Engineer: The target is a UPF0033 domain-containing protein from the Terrabacteria group, possibly just one domain of it, and the binder is a nanobody.

Target sequence: MAEVDVRGFSCPVPLMRTKKALESDPEKITVLVDSGTAKANVVNLLKDSSYQVTVEETAEGWTITGTKS

Starting nanobody: EVQLLESGGGEVQPGGSLRLSCAASGFSVSGYRMSWYRQAPGKQREWVSIIFFSGNTFYAESVKGRFTISRDNAKNTLYLQMSSLRAEDTAVYYCARLKVLDEGSDDGLKVYWGQGTLVTVKP

Predicted complex (target, then binder):
Amino acid sequence: MAEVDVRGFSCPVPLMRTKKALESDPEKITVLVDSGTAKANVVNLLKDSSYQVTVEETAEGWTITGTKS
Amino acid sequence: EVQLLESGGGEVQPGGSLRLSCAASGFSVSGYRMSWYRQAPGKQREWVSIIFFSGNTFYAESVKGRFTISRDNAKNTLYLQMSSLRAEDTAVYYCARLKVLDEGSDDGLKVYWGQGTLVTVKP
Repeated sequence: MAEVDVRGFSCPVPLMRTKKALESDPEKITVLVDSGTAKANVVNLLKDSSYQVTVEETAEGWTITGTKS
Repeated sequence: EVQLLESGGGEVQPGGSLRLSCAASGFSVSGYRMSWYRQAPGKQREWVSIIFFSGNTFYAESVKGRFTISRDNAKNTLYLQMSSLRAEDTAVYYCARLKVLDEGSDDGLKVYWGQGTLVTVKP
């Protein structure tokens, strides 16, 4: 299980940090973002990496969860 | 020595197209995360697009569907194909090589910048 908090970082840092976390091939990854651009790109990255993705909106942004199917 | 030399900027009408080129020397573009940024007058430099080692590409929402980043490894060159250009795309466009500095660092990004090429979309 990997957790990646990238709130407060400008693009493309959220993508770069998430891609790094995916190198361990985690069963589950959770990514916290605070911009629509970061949300859209992280969701696409996780889908391209064959994760099933859910997104929960929060007061500060979004929590994106990827799980292997 | 790392050098990035942009070209292909110019004046264009709204709805027009341009292709920007970035000739790299001192390193292979395929070995690094390569990116385009832009800076409009009076604004902060903003990220536009990135291409990863794998060839995966990602874009800022404001340009998605209109801009395409690509590279030619044989020519050691990065490209940005811009279409459906708008007045708000007017900016100096910078080629960038990105390196993650420290896996444990909160700020871990180093950027090597090109000189920039000006794109002007007439109102």

Where is the site?

Analyst: It is mostly helical. One stretch of the target supplies Val13, Leu15 and Met16, beside the basic Arg17, Lys19 and Lys20. Another includes Asn41, Asn44, Leu45 and Asp48, and a loop adds Phe9, Cys11 and Pro12. All structures and changes in binding here are computed, not measured. Each variant is compared with the template, the best design so far.

Engineer: Every edit is on the binder. What comes of phenylalanine 58 to valine, serine 105 to threonine and aspartate 106 to proline?

Analyst: Predicted affinity falls sharply. In the template, Phe58 of CDR2 lies against target Leu15, Asn41 and Leu45, while the two CDR3 residues only graze the surface. The variant has no reliable pose, so lost packing and a loop constrained by proline are only possible explanations.

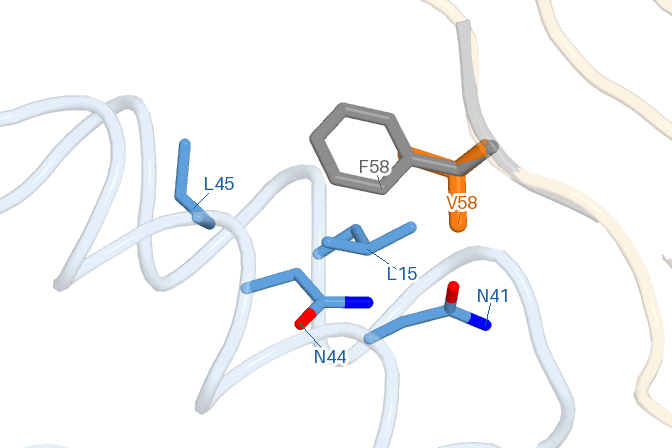
Phenylalanine 58 to valine is overlaid on the template's pose, with the old side chain gray, the new one orange, and target Leu15, Asn41, Asn44 and Leu45 blue. Each close-up shows one of several predicted models, with close polar atoms joined by dashes; the text goes by what most predictions agree on, which may be fewer bonds.

Engineer: And arginine 33 to phenylalanine, in CDR1?

Analyst: It ranks higher and becomes the template. Both side chains rest on target Met16, but binder Phe52 now trades Met16 for target Leu45, and binder Phe58 adds target Asn44. Removing a positive charge near a basic helix plausibly helps.

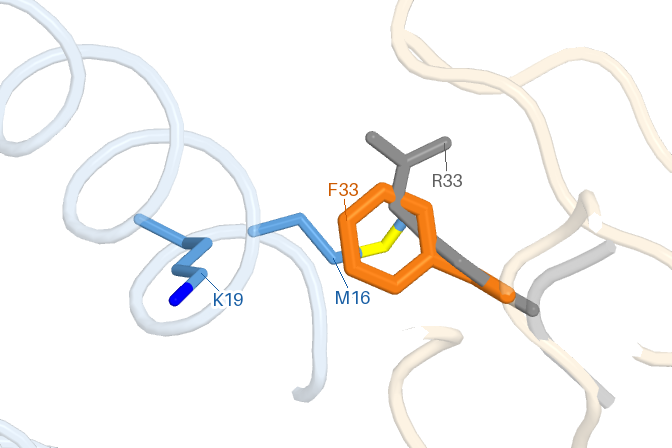
Arginine 33 to phenylalanine is shown with target Met16 and Lys19.

Engineer: What about leucine 109 to isoleucine?

Analyst: The ranking holds level, so the template stays. Either isomer covers target Val13 and Met16 from CDR3, suggesting that the branching matters little, although binder Val100 loses touch with target Arg17.

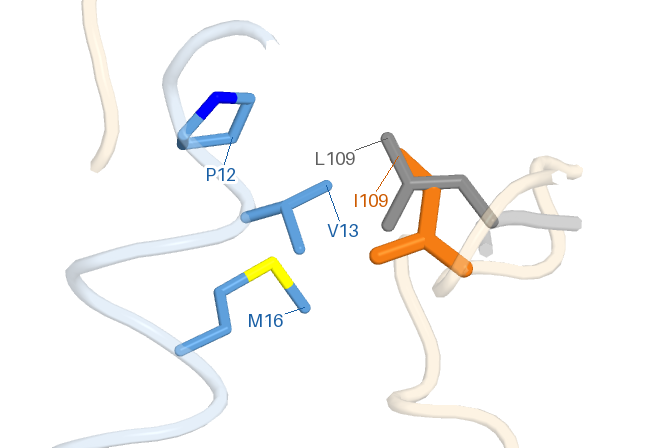
Leucine 109 to isoleucine appears beside target Pro12, Val13 and Met16.

Engineer: Take phenylalanine 33 to leucine, leucine 101 to glutamine and leucine 109 to tyrosine.

Analyst: That variant is far inferior by the score. Positions 33 and 109 keep their partners, but the backbone hydrogen bond from Leu101 to target Arg17 disappears, and Gln101 finds no lasting contact. Binder Ile50, Phe52 and Leu98 also lose some packing. CDR3 may have shifted, though no single edit can be blamed.

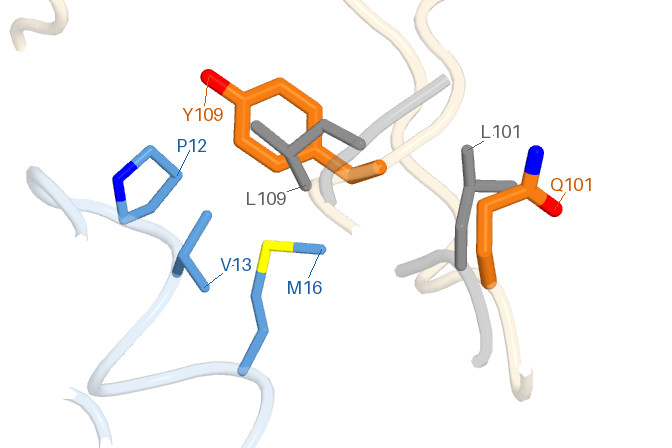
Leucine 109 to tyrosine and leucine 101 to glutamine are drawn with target Pro12, Val13 and Met16.

Engineer: How do phenylalanine 58 to tyrosine and lysine 99 to glutamate fare?

Analyst: They are expected to enhance affinity, and both carry forward. Tyr58 keeps the ring against target Leu15, Asn44 and Leu45 and adds a hydrogen bond to target Asp48, which binder Asn56 now also meets. Position 99 only brushes target Met16 either way, but a negative charge may suit the basic helix. Either edit could be responsible.

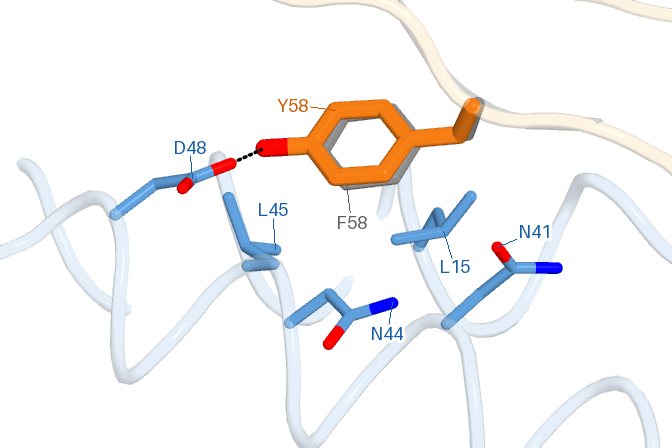
Phenylalanine 58 to tyrosine sits among target Leu15, Asn41, Asn44, Leu45 and Asp48.

Engineer: What of aspartate 107 to isoleucine with leucine 109 to tyrosine?

Analyst: Predicted affinity is about unchanged, and neither is kept. Asp107 hardly reaches the target, whereas Ile107 meets target Arg17 and Lys20, with a backbone hydrogen bond to the former. Tyr109 still covers target Val13 and Met16. Binder Ile50 loses target Pro12 and binder Val100 loses Met16, so gains and losses may cancel.

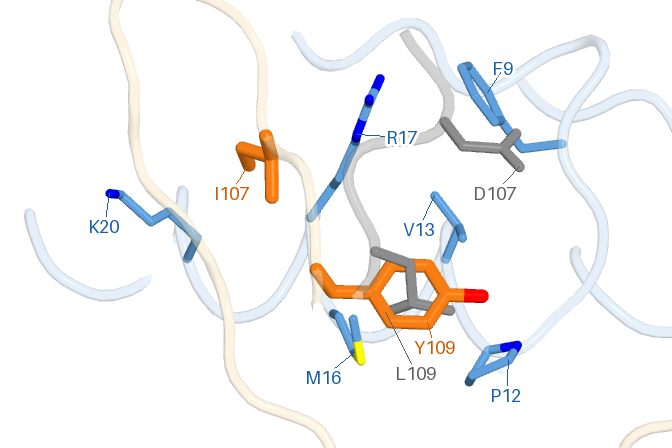
Leucine 109 to tyrosine and aspartate 107 to isoleucine appear with target Val13, Met16, Arg17 and Lys20.

Engineer: And phenylalanine 33 to aspartate with isoleucine 50 to methionine?

Analyst: The variant ranks alongside the template, which stays. Asp33 remains against target Met16 and forms a salt bridge with target Lys19. Met50 keeps Met16 and exchanges target Pro12 for Leu15. The cost of stripping water from the charges may offset the bridge.

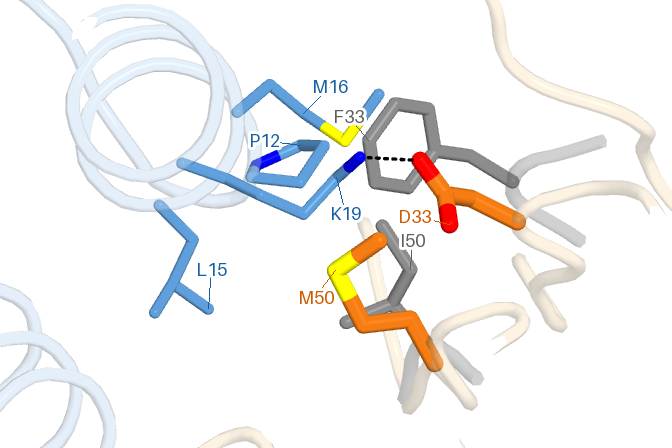
Isoleucine 50 to methionine and phenylalanine 33 to aspartate are shown with target Pro12, Leu15, Met16 and Lys19.

Engineer: What does tyrosine 58 to alanine do?

Analyst: It is expected to reduce affinity greatly. Alanine merely skims target Leu15 and Asn41, giving up the ring's packing and the hydrogen bond to target Asp48. As this is a lone edit, the present template appears to depend heavily on that side chain.

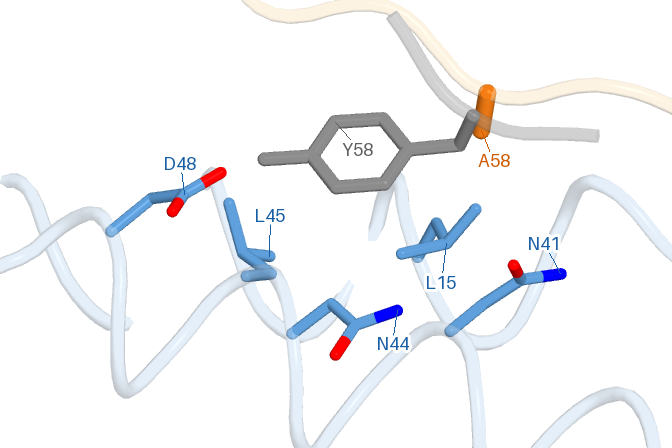
Tyrosine 58 to alanine faces target Leu15, Asn41, Asn44, Leu45 and Asp48.

Engineer: Consider tyrosine 58 to leucine, tyrosine 59 to threonine and glutamate 99 to serine.

Analyst: Together they rank much lower. The template has the Tyr58 contacts and a backbone hydrogen bond from Tyr59 to target Asn41, with Glu99 peripheral. The variant cannot be placed with confidence. Leucine may be a poor substitute for the ring, but its effect is not isolated.

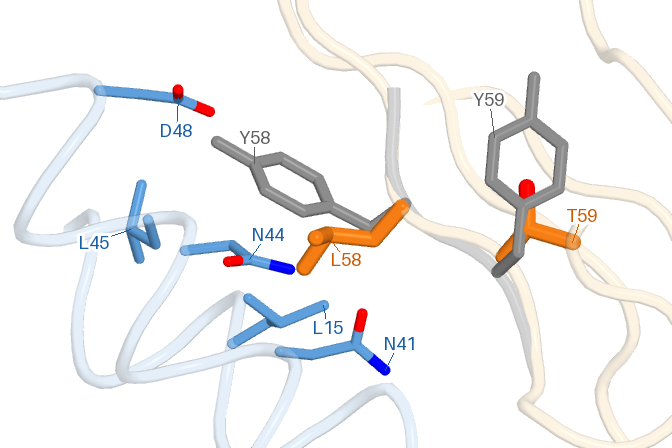
Tyrosine 58 to leucine and tyrosine 59 to threonine are overlaid on the template's pose near target Leu15, Asn41, Leu45 and Asp48.

Engineer: How about phenylalanine 52 to tyrosine with tyrosine 58 to glutamine?

Analyst: Predicted affinity falls steeply. In the template, Phe52 touches target Leu15, Lys19 and Leu45, sharing both leucines with Tyr58. More polar replacements may suit that greasy patch badly, but the new pose is too uncertain to tell.

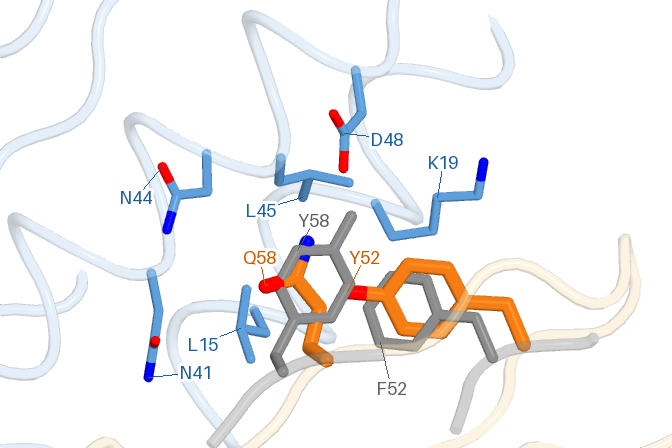
Tyrosine 58 to glutamine and phenylalanine 52 to tyrosine are drawn with target Leu15, Lys19, Leu45 and Asp48.

Engineer: And phenylalanine 53 to serine?

Analyst: It is superior by the score and joins the template. Neither residue at this CDR2 position holds a contact with the target. Binder Phe33 gains packing against target Lys19, so the effect may be indirect, but the contacts do not really explain it.

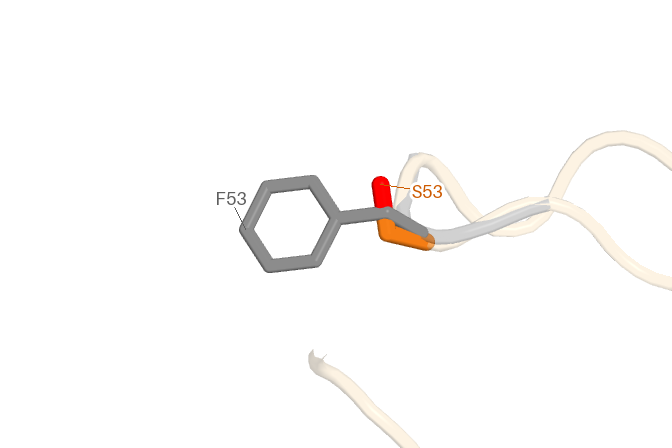
Phenylalanine 53 to serine is shown with no target residue near enough to draw.

Engineer: What happens with phenylalanine 33 to threonine, tyrosine 58 to glycine and valine 100 to leucine?

Analyst: Predicted affinity rises, and all three carry forward. Val100 touches only target Met16, while the longer Leu100 also reaches target Arg17 and Lys20, whose aliphatic stems can accommodate a hydrophobic neighbour. Thr33 and Gly58 make only glancing contact. Binder Phe52 moves from target Leu45 back to Met16, binder Asn56 moves from target Asp48 to Leu45, and binder Asp102 loses a salt bridge to Lys20.

Given the cost of alanine at 58, context seems to matter. Leu100 may compensate, or glycine may let CDR2 settle differently, but the edits cannot be credited separately.

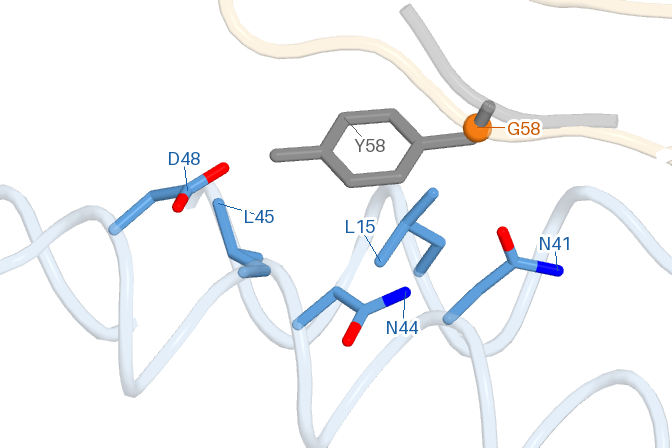
Tyrosine 58 to glycine appears opposite target Leu15, Asn41, Asn44, Leu45 and Asp48.

Engineer: Take phenylalanine 52 to tryptophan, tyrosine 59 to leucine and glycine 108 to threonine.

Analyst: This variant ranks far lower. Trp52 keeps target Leu15, Met16 and Lys19, Leu59 keeps the backbone bond, and Thr108 gains target Phe9 and Val13, while binder Asn56 leaves target Leu45 for Lys19. Those contacts do not account for the drop. Crowding by tryptophan or the loss of glycine's flexibility might.

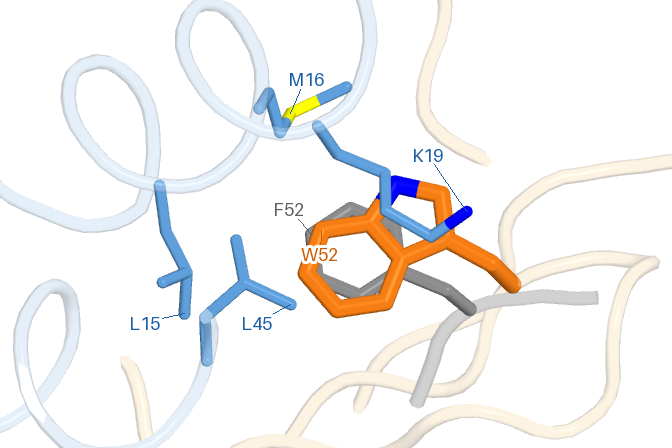
Phenylalanine 52 to tryptophan sits beside target Leu15, Met16, Lys19 and Leu45.

Engineer: What about glutamate 103 to glutamine?

Analyst: No real change in affinity is expected, and the template stands. Glu103 only grazes target Arg17 and glutamine has no steady partner, so this charge seems to contribute little.

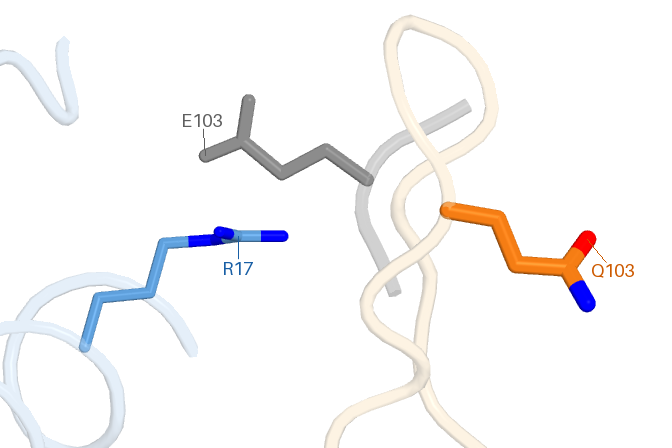
Glutamate 103 to glutamine is drawn with target Arg17.

Engineer: And threonine 33 to valine?

Analyst: The two are comparable by the score, so threonine stays. They are similar in size and both just skim target Met16, which suggests the hydroxyl is unimportant.

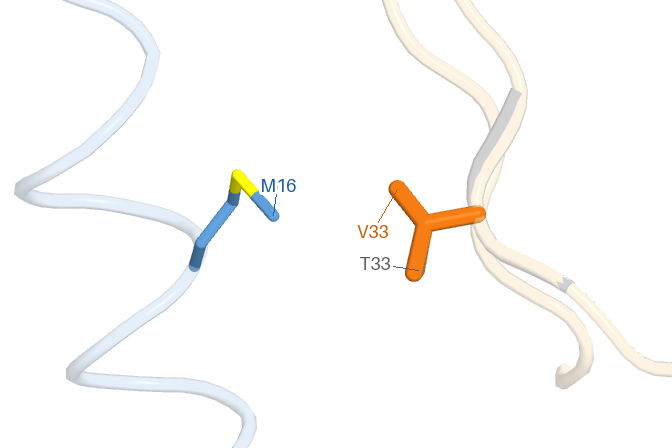
Threonine 33 to valine appears near target Met16.

Engineer: How does leucine 98 to phenylalanine fare?

Analyst: Predicted affinity falls a long way. The ring keeps leucine's contact with target Met16 and adds target Pro12, and binder Ser54 gains a hydrogen bond to target Lys19. However, binder Leu100 comes away from target Met16 and Arg17. The extra bulk probably disrupts more valuable CDR3 packing than it supplies.

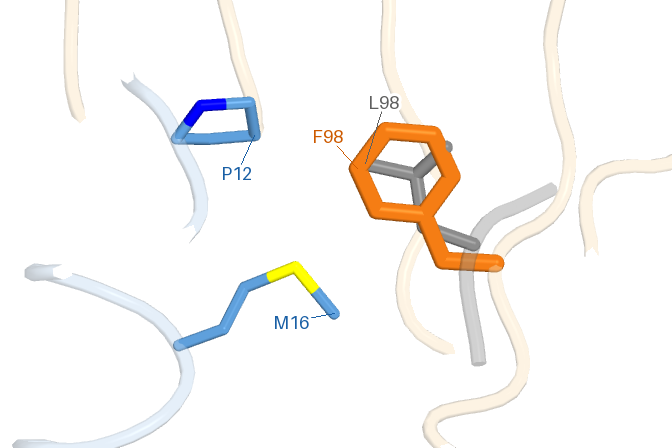
Leucine 98 to phenylalanine is shown with target Pro12 and Met16.

Engineer: What of tyrosine 59 to aspartate with aspartate 107 to asparagine?

Analyst: They rank about level with the template and are not adopted. The hydrogen bond from position 59 to target Asn41 survives, presumably because it uses the backbone. Position 107 remains at the fringe of the interface.

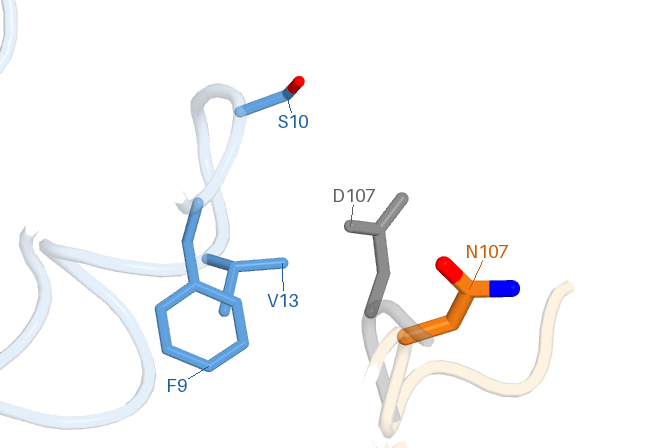
Aspartate 107 to asparagine is drawn with target Phe9, Ser10 and Val13.

Engineer: And glutamate 103 to aspartate?

Analyst: Predicted affinity holds steady, as does the template. The shorter side chain gives up a faint contact with target Arg17. Binder Asp102 recovers its salt bridge to target Lys20, without evident benefit.

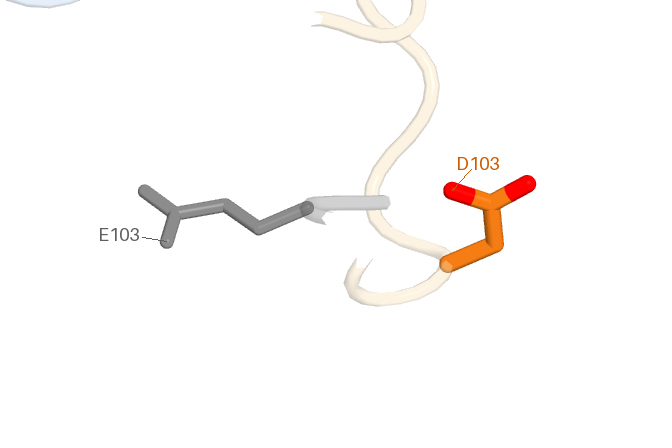
Glutamate 103 to aspartate is shown with the old binder overlaid on the new pose and no target residue close enough to draw.

Engineer: How about threonine 33 to isoleucine with glutamate 103 to alanine?

Analyst: It is roughly a tie by the score, and neither is kept. Ile33 reaches target Met16 more fully than threonine does, while Ala103 loses the slight touch on target Arg17. More packing at 33 seems to add little here.

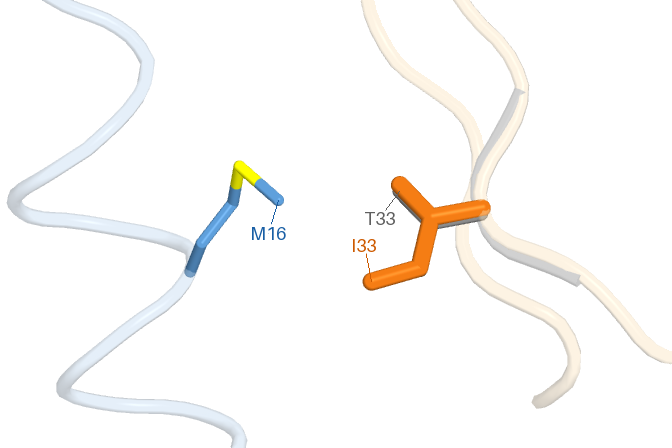
Threonine 33 to isoleucine sits beside target Met16.

Engineer: Which design is best overall?

Analyst: The template carrying arginine 33 to threonine, phenylalanine 53 to serine, phenylalanine 58 to glycine, lysine 99 to glutamate and valine 100 to leucine. It ranks far higher than the start, and its interface is predicted with confidence.

Its sequence is: EVQLLESGGGEVQPGGSLRLSCAASGFSVSGYTMSWYRQAPGKQREWVSIIFSSGNTGYAESVKGRFTISRDNAKNTLYLQMSSLRAEDTAVYYCARLELLDEGSDDGLKVYWGQGTLVTVKP

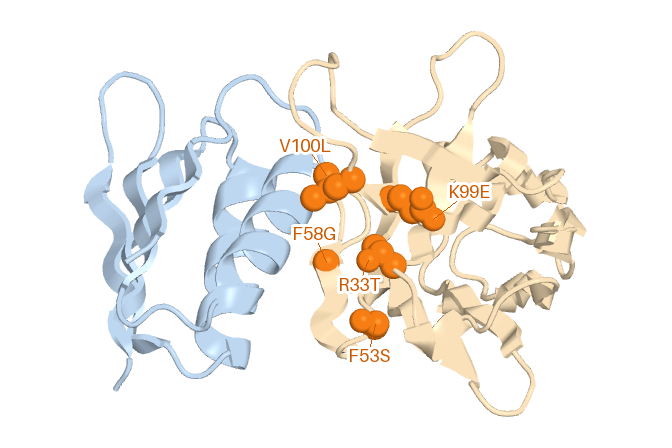
The whole complex is shown with the target pale blue, the binder pale orange and the side chains that differ from the start as orange spheres.

Engineer: So what does this target want from a binder?

Analyst: The predictions favor a hydrophobic enclosure for target Met16, built from binder Ile50, Phe52, Leu98, Leu100 and Leu109. The Phe52 ring extends to target Leu15 and Lys19, and Leu100 to target Arg17 and Lys20. Around that core, binder Trp47 covers target Cys11 and Pro12, binder Asn56 meets target Leu45, and position 59 bonds to target Asn41 through its backbone.

On the binder, they favor leucine over an aromatic ring at 98 and accept either leucine or isoleucine at 109. Position 33 tolerates several neutral or acidic residues, with arginine less favored, and serine is preferred to phenylalanine at 53. Position 58 depends on its surroundings: tyrosine far outranks alanine, while glycine appears only alongside Thr33 and Leu100.

They argue against trimming that tyrosine to alanine alone or enlarging Leu98, and suggest caution over replacing Phe52 or Leu101, though those edits come only in combinations. Added salt bridges and edits at peripheral positions 103 and 107 bring no predicted gain.